Reshaping a helical minibinder against Gp107

The starting design was an 89-residue minibinder that laid two helices against a mostly helical, largely hydrophobic face of the target, Gp107.

Target sequence: MLLLLLSHFVGDYTFQTEYMALNKGKDNYILAAHVATWTYVIYMMAHFLGLHVSEELLVFVLFIPHYVMDYIKARNNLWCKKVSPKLALTIDQSFHFLQIIVFYMIAR

Starting binder sequence: GEEEEEEEEAEERLDQQEFQYDIAELLYKAARKQLKKEKKEAKESGDKEALKKVRKALKMAVFLFALVVLGFVRNAQYIEEEKEEIEEQ

Folding the sequences together gives this model.
């Protein structure tokens, strides 16, 4: 599990350029590319660990919830503006950690 | 003004980059500590397959964290370049 959580940062942080981060709220193709990259990184780490991964897990536990969360964060004028930027980041990252925990518990 | 707000946003993005890096470093250190413990246990048990798996996992942990470091350096450079462009206006 720790390697899965570390690989989250590879997919969500390392493979997200600042250009992508600034434009994914304006362009759903850029957002989809980012989320697909993150999902693939998690999948590759799960494969390295010998986990049993289904397409349904990738789509419904990883891709769609991450896409929706990033979409809301990028375009949300209410909750992002009402909390500090660091708290907003913490909430977003905690959600993605929860996704990975659920994914691991199902795939193990 | 607008320029000061853009610089504050850039500085906040850099602070968020550092926050994410710090969390990733904590995860790396935790993973390395756990894997070193498992390596010791595999050596004591004489389980050569477990030892082989732990050594591969240690290499993977280093590789993942190296990618995190590269991402941090790239993103920090990008933000600093953006701030310089704002200041030149």
């Amino acid at each position: 599990m720790l390697l899965l959580l570390l690989s989250h940062f590879v997919g969500d942080y390392t493979f997200q350029t600042e250009y992508m981060a600034l434009n994914k709220g304006k362009d759903n193709y850029i957002l989809a590319a980012h989320v697909a990259t993150w999902t693939y990184v998690i999948y590759m780490m799960a494969h390295f660990l010998g986990l049993h991964v289904s397409e349904e897990l990738l789509v419904f536990v990883l891709f769609i919830p991450h896409y929706v969360m990033d979409y809301i964060k990028a375009r949300n004028n209410l909750w992002c503006k009402k909390v500090s930027p660091k708290l907003a980041l913490t909430i977003d990252q905690s959600f993605h950690f929860l996704q990975i925990i659920v994914f691991y518990m199902i795939a193990r | 003004g607008e320029e000061e707000e853009e610089e504050e946003e850039a500085e906040e993005r850099l602070d968020q980059q550092e926050f994410q890096y710090d969390i990733a470093e904590l995860l790396y250190k935790a993973a390395r500590k756990q894997l070193k413990k498992e390596k010791k246990e595999a050596k004591e048990s004489g389980d050569k397959e477990a030892l082989k798996k732990v050594r591969k996992a240690l290499k993977m942990a280093v590789f993942l964290f190296a990618l995190v470091v590269l991402g941090f350096v790239r993103n920090a450079q990008y933000i600093e370049e953006e701030k310089e462009e704002i200041e030149e206006q």

The binder's first helix ran along target Leu2, Phe9, Tyr13 and Leu89, and formed salt bridges with target Glu18 and Lys86. Its second helix covered target Val10, Thr14, Met45 and Phe48. All structures and binding effects here are model predictions, and experiments might show something different. Each candidate was made from the best design so far, the incumbent, and compared with it.

The first candidate carried F72V and R74F. Binder Phe72 had rested on target Tyr13, while Arg74 hydrogen-bonded to the backbone of target Thr14 and touched Thr17. In this variant, the predicted bond with the target was weaker than in the incumbent. No reliable bound arrangement emerged, so neither the smaller side chain at 72 nor the lost hydrogen-bond donor at 74 could be singled out.

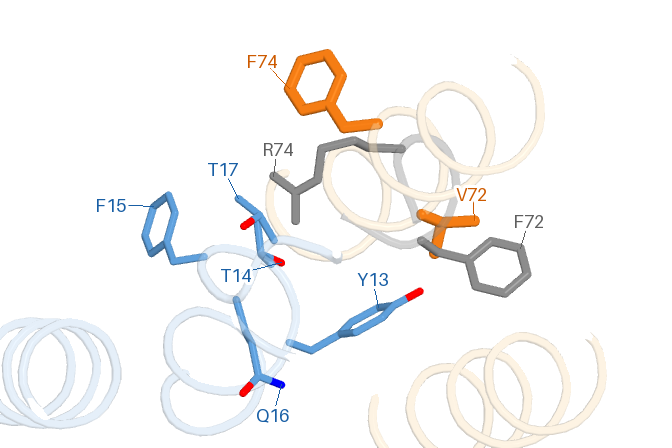
R74F and F72V near target Tyr13, Thr14 and Thr17, with old side chains gray, new ones orange and target residues blue. In every panel, a dashed line is a polar contact in that particular model; the text counts only contacts that most of the models share.

Next came I23M and Y78R, at residues that lay against target Phe9 and Glu18, respectively. With these replacements, the predicted result was an improvement in binding, and the candidate became the incumbent. Met23 stayed on target Phe9, and Arg78 formed a salt bridge with target Glu18. Pairing opposite charges plausibly helped, although methionine may have contributed. Binder Gln17 and Ile79 let go of that glutamate, and binder Glu82 now sat near it, a possible repulsion.

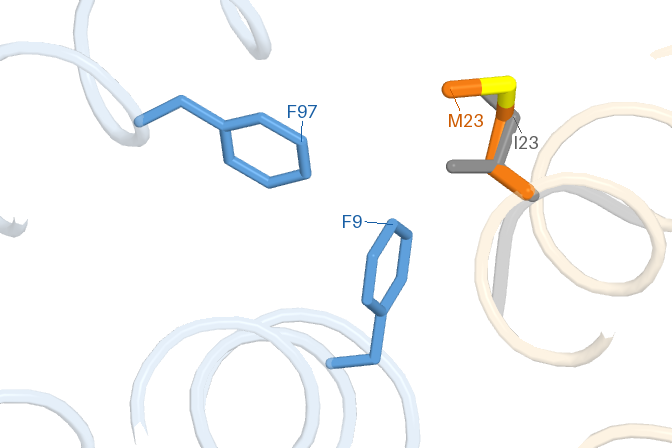
I23M with target Phe9 and Phe97.

F19Y and M23K altered the binder's contacts with target Leu89 and Phe9. The pair seemed not to matter for predicted binding, and the incumbent stayed. Tyr19 kept target Leu89 and added a hydrogen bond to Thr90, while Lys23 still lay on target Phe9, presumably using its hydrocarbon stem. Either both positions were tolerant or the effects cancelled.

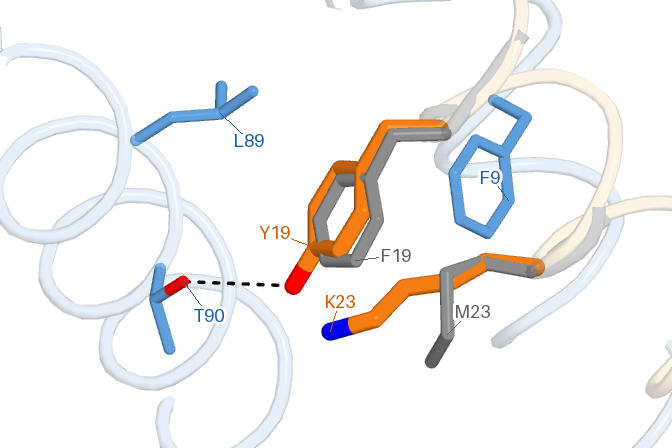
F19Y and M23K with target Phe9, Leu89 and Thr90.

L64A shortened a leucine nestled among target Leu6, Ser7, Val10 and Met45, and E82D shortened the acid near target Glu18. This variant's modelled hold on the target was far weaker than the incumbent's. Ala64 reached only target Leu6, Asp82 remained near the like charge, and binder Asp15 lost its salt bridge to target Lys86. Emptying a hydrophobic hollow was the likeliest cause, though the replacements were not separated.

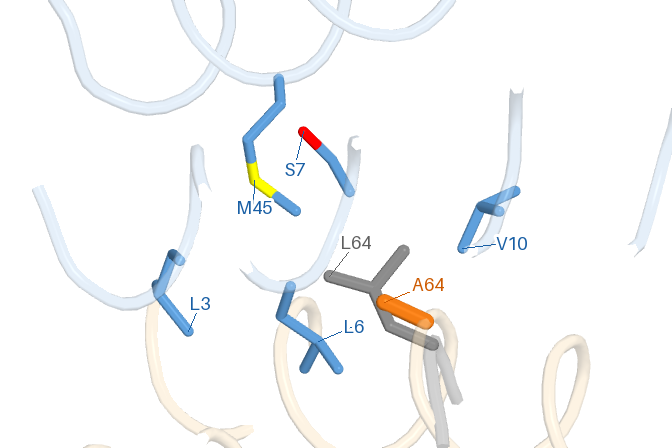
L64A with target Leu6, Ser7, Val10 and Met45.

Q17L and Q20Y replaced two glutamines on target Tyr13. Binder Gln17 hydrogen-bonded to it, and Gln20 also touched target Leu89. The predicted result was a large loss of binding. Leu17 kept the contact without the hydrogen bond, while Tyr20 spread across target Phe9, Tyr13, Leu89 and Gln93. Wider contact was evidently not enough: the ring may have crowded the site, or the missing bond may have mattered.

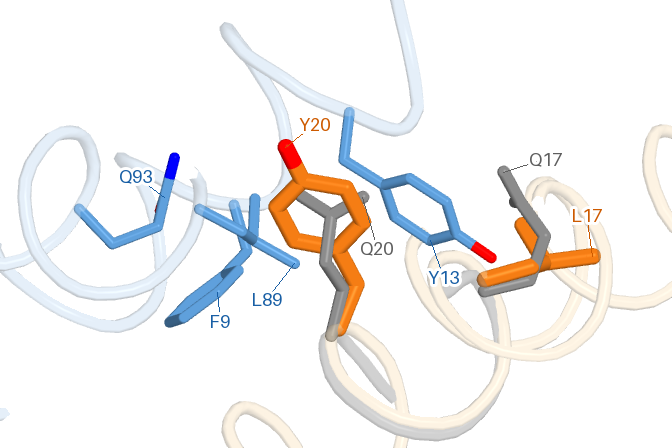
Q20Y and Q17L with target Phe9, Tyr13, Leu89 and Gln93.

A31P changed the alanine against target Leu2, and K56N a lysine that only grazed target Phe48. Together they seemed to hurt predicted binding. Both new residues kept those contacts, but binder Glu12, Gln16 and Leu64 slipped off target Pro85, Leu89 and Ser7, respectively. Proline lacks the backbone NH that a helix uses, so it may have distorted the first helix.

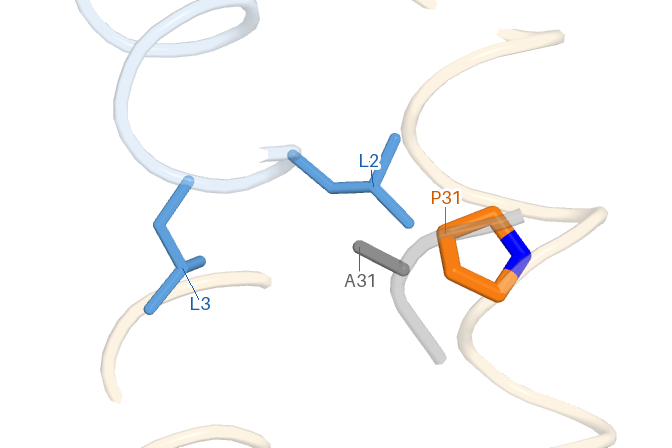
A31P with target Leu2 and Leu3.

The next candidate combined A31D, M60V, R74S and E82N. The old residues had touched target Leu2, covered Met45 and Phe48, bonded to the Thr14 backbone and sat near Glu18, respectively. Predicted binding was much weaker than in the incumbent, and the model could not place the binder with confidence. A charge beside a leucine and a shorter, helix-disfavoring valine were both suspects, but blame could not be assigned.

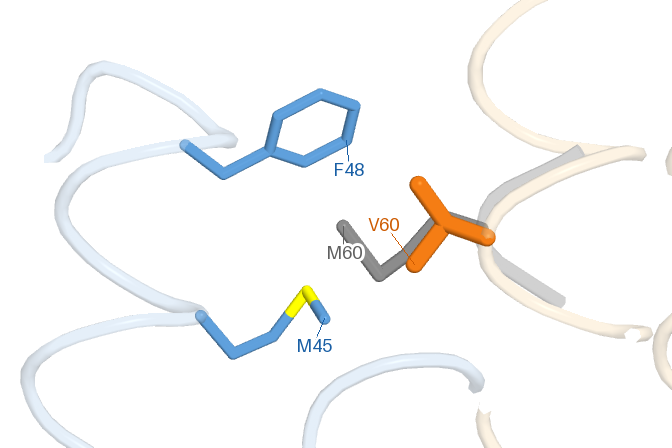
M60V with target Met45 and Phe48.

F19D and A61R replaced the ring on target Leu89 and an alanine that brushed target Leu3 and Leu6. The expected result was essentially no change in binding, so neither was kept. Asp19 traded its packing for a salt bridge with target Lys86, and Arg61 leaned on target Leu3. Binder Gln17 lost its hydrogen bond to target Tyr13. Gains may have balanced losses, and position 19 apparently did not require a ring.

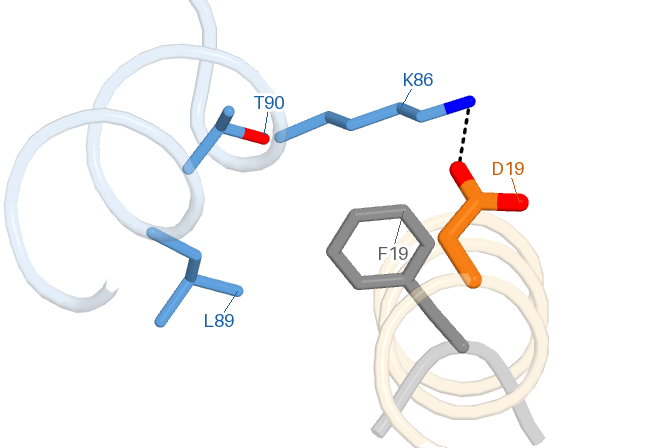
F19D with target Lys86, Leu89 and Thr90.

Q16M, Q20S, A24L and K56L came together. Both binder glutamines had touched target Leu89, with Gln20 also on target Tyr13. Ala24 faced target Phe9, and Lys56 skimmed target Phe48. The set seemed to hurt predicted binding badly and left no dependable complex to inspect. Leucine may have been too bulky at 24, but that remained a guess among four replacements.

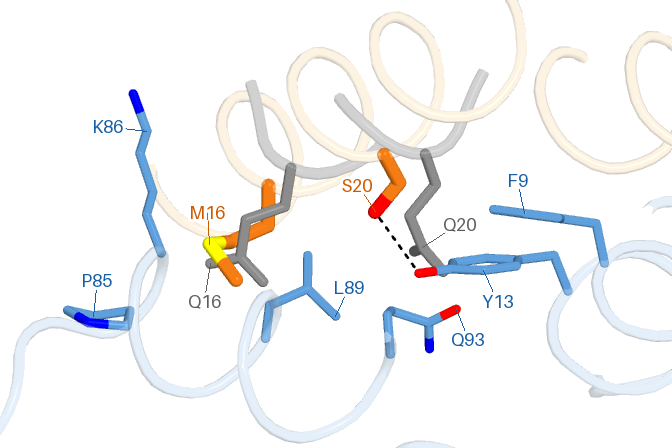
Q20S and Q16M with target Phe9, Tyr13, Pro85 and Leu89.

A31F enlarged the residue on target Leu2, and G71S added a side chain where glycine scarcely met target Tyr13 and Thr14. This variant was predicted to bind more weakly than the incumbent. Phe31 reached target Leu2, Leu3 and Leu6, and Ser71 hydrogen-bonded to target Thr14. However, binder Leu27, Tyr28 and Leu64 lost target Phe97, Leu6 and Ser7, respectively, suggesting that the ring displaced useful neighboring contacts.

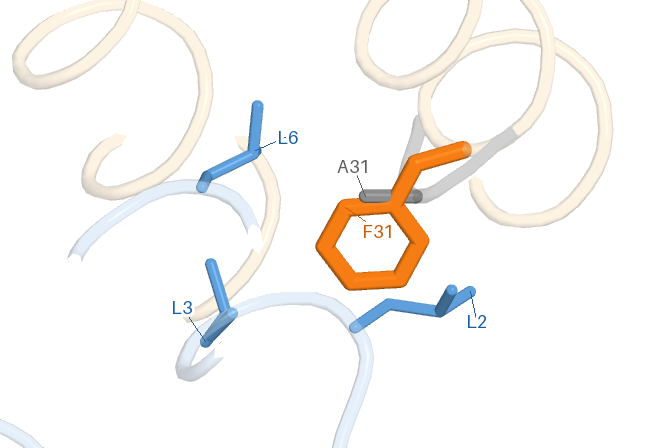
A31F with target Leu2, Leu3 and Leu6.

Q17L returned, now with L67H. Binder Gln17 had bonded to target Tyr13, while Leu67 lay on target Val10 and made a backbone hydrogen bond to Thr14. The modelled result was a loss of binding. His67 preserved both interactions and Leu17 stayed on target Tyr13 with a backbone hydrogen bond, but binder Asp15 parted from target Lys86. Losing a polar side chain at 17, or putting one against target Val10, could have been responsible.

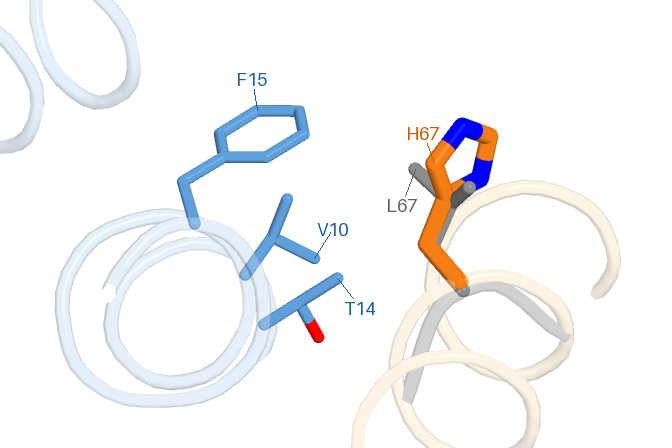
L67H with target Val10, Thr14 and Phe15.

Another candidate carried R13K, M23L, A24M and L67M. Binder Arg13 had paired with target Glu18, Met23 and Ala24 had touched target Phe9, and Leu67 had met target Val10 and Thr14. The combination appeared to weaken predicted binding. Lys13 and Leu23 made no lasting contact, whereas Met24 extended to target Tyr13 and Met67 to target Phe15. The lost salt bridge and packing perhaps outweighed these additions and new hydrogen bonds from binder Arg74 and Asn75.

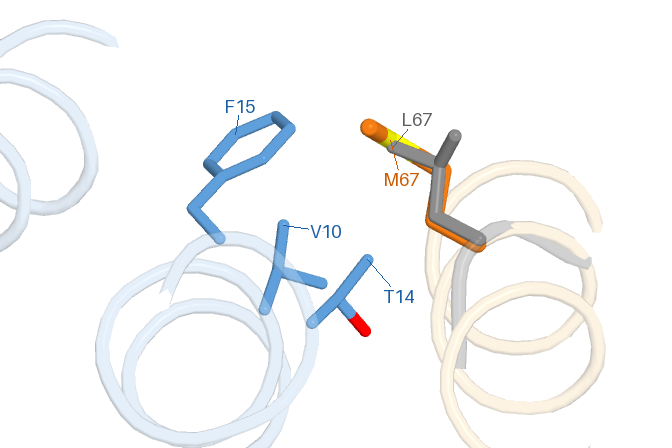
L67M with target Val10, Thr14 and Phe15.

E12L and L27Y changed a glutamate on target Pro85 and a leucine set among target Leu5, Leu6, Phe9 and Phe97. The variant's computed grip was weaker than the incumbent's. Leu12 lost steady contact, Tyr27 no longer touched target Leu6, and binder Gln16 left target Leu89. A flat, polar-tipped ring may have fitted this greasy patch less well than leucine, though E12L could also have cost something.

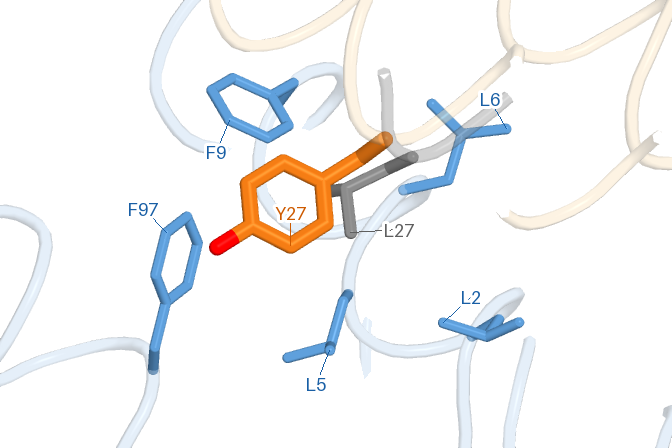
L27Y with target Leu5, Leu6, Phe9 and Phe97.

R13L, Q16K, L67N and N75Q followed. The old residues had paired with target Glu18, touched Leu89, met Val10 and Thr14, and brushed Tyr13, respectively. The predicted result was a steep loss of binding. Leu13 and Gln75 had no stable partner, Asn67 retained leucine's contacts, and Lys16 lay near target Lys24 and Lys73. The salt bridge between binder Asp15 and target Lys86 also vanished. Repulsion and lost charge pairs offered a reasonable explanation.

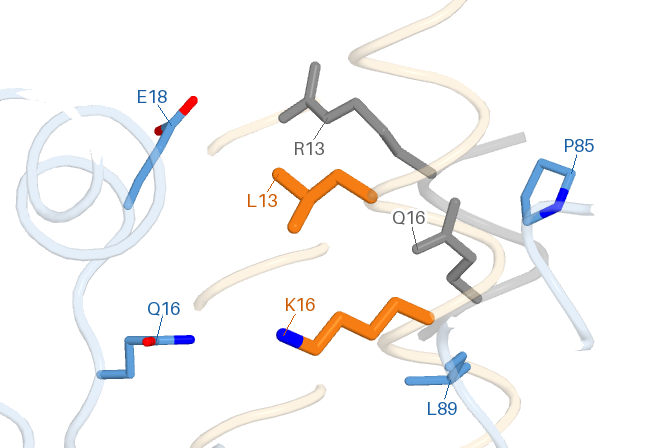
Q16K and R13L with target Gln16, Glu18, Pro85 and Leu89.

Q16L replaced the glutamine on target Leu89, and A57N an alanine at the fringe of target Leu3 and Phe48. The pair seemed to help predicted binding, and this candidate became the incumbent. Leu16 settled against target Pro85 and Lys86, Asn57 met target Leu3, and binder Lys56 closed onto target Phe48. Leucine probably suited the proline ring and the lysine's nonpolar stem, but closer packing by the second helix may have shared the credit.

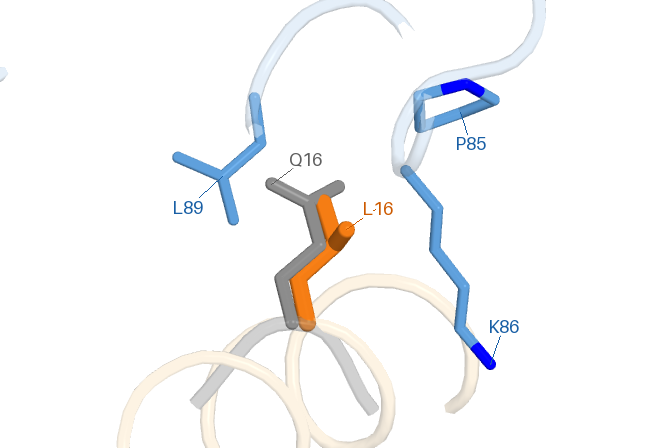
Q16L with target Pro85, Lys86 and Leu89.

L16V shortened that new leucine on target Pro85 and Lys86, while L67M revisited the contact with target Val10 and Thr14. Predicted binding was about as strong as in the incumbent, which stayed. Val16 only skimmed target Pro85 and Leu89, while Met67 kept leucine's interactions and added target Phe15. A small loss may have offset a small gain.

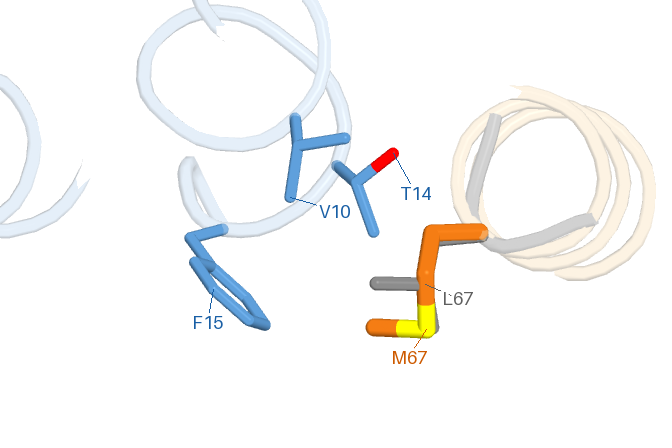
L67M with target Val10, Thr14 and Phe15.

E7L, Q17H, Q20T and G71K made up the next candidate. Binder Glu7 had no regular partner, Gln17 bonded to target Tyr13, Gln20 touched target Tyr13 and Leu89, and Gly71 hardly reached target Tyr13 and Thr14. The predicted result was an improvement in binding, giving a new incumbent. Leu7 stayed out of contact, His17 kept the hydrogen bond, and Thr20 lay against target Phe9 and Tyr13. Lys71 stretched over target Tyr13 and Thr14 to bond with the backbone of target Gln16. Binder Asn75 gained a hydrogen bond to target Tyr13, while binder Phe72 left that ring and Arg74 released target Thr14. A better fit around the tyrosine was a plausible reason, though no single replacement could claim it.

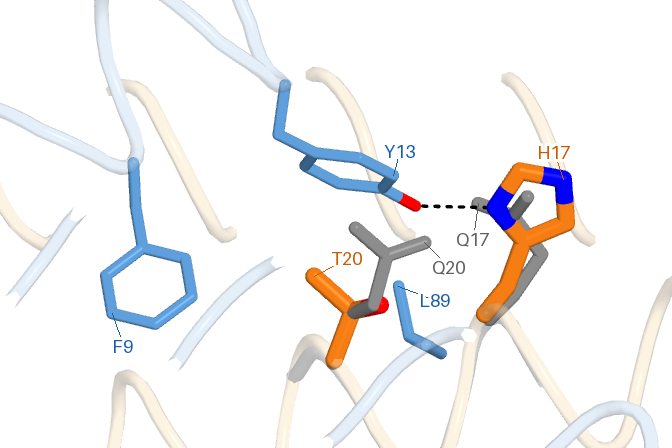
Q20T and Q17H with target Phe9, Tyr13 and Leu89.

That candidate was the best overall, with a confidently modelled interface and predicted binding far better than the start's. It carried E7L, Q16L, Q17H, Q20T, I23M, A57N, G71K and Y78R.

Final binder sequence: GEEEEELEEAEERLDLHEFTYDMAELLYKAARKQLKKEKKEAKESGDKEALKKVRKNLKMAVFLFALVVLKFVRNAQRIEEEKEEIEEQ

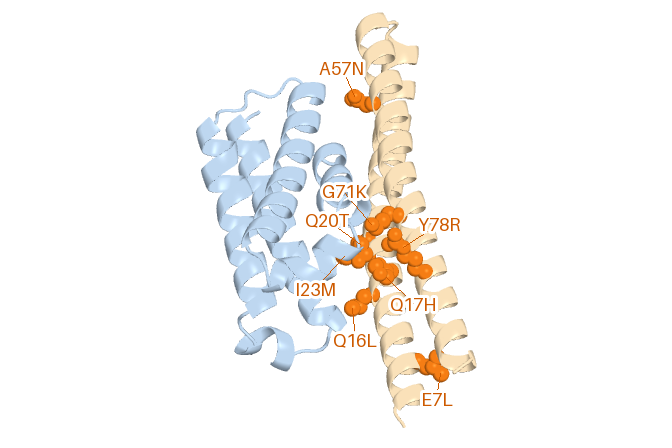
The final complex, with the target pale blue, the binder pale orange and side chains that differ from the start as orange spheres.

Since replacements always came in groups, the lessons for single positions are inferences. The predictions favored a hydrophobic core of binder Leu27, Met60 and Leu64 over target Leu6, Phe9, Val10, Met45 and Phe48, with leucine or methionine at 67 and alanine at 24 and 31. Around target Tyr13, they favored a hydrogen-bonding side chain at binder position 17, a compact threonine at 20 and a long lysine at 71. Toward the edges, they favored a nonpolar residue at 16 beside target Pro85, and complementary charges: binder Asp15 for target Lys86 and Arg78 for target Glu18. Position 19 looked tolerant.

The predictions argued against shrinking binder Leu64, putting rings at 20, 27 or 31, and placing proline or an acid at 31, lysine at 16 or polar residues at 67. Candidates that replaced binder Arg13 or Arg74 also fared worse, although neither held a steady target contact in the final model. Overall, new contacts tended to pay off when they left the existing hydrophobic packing intact.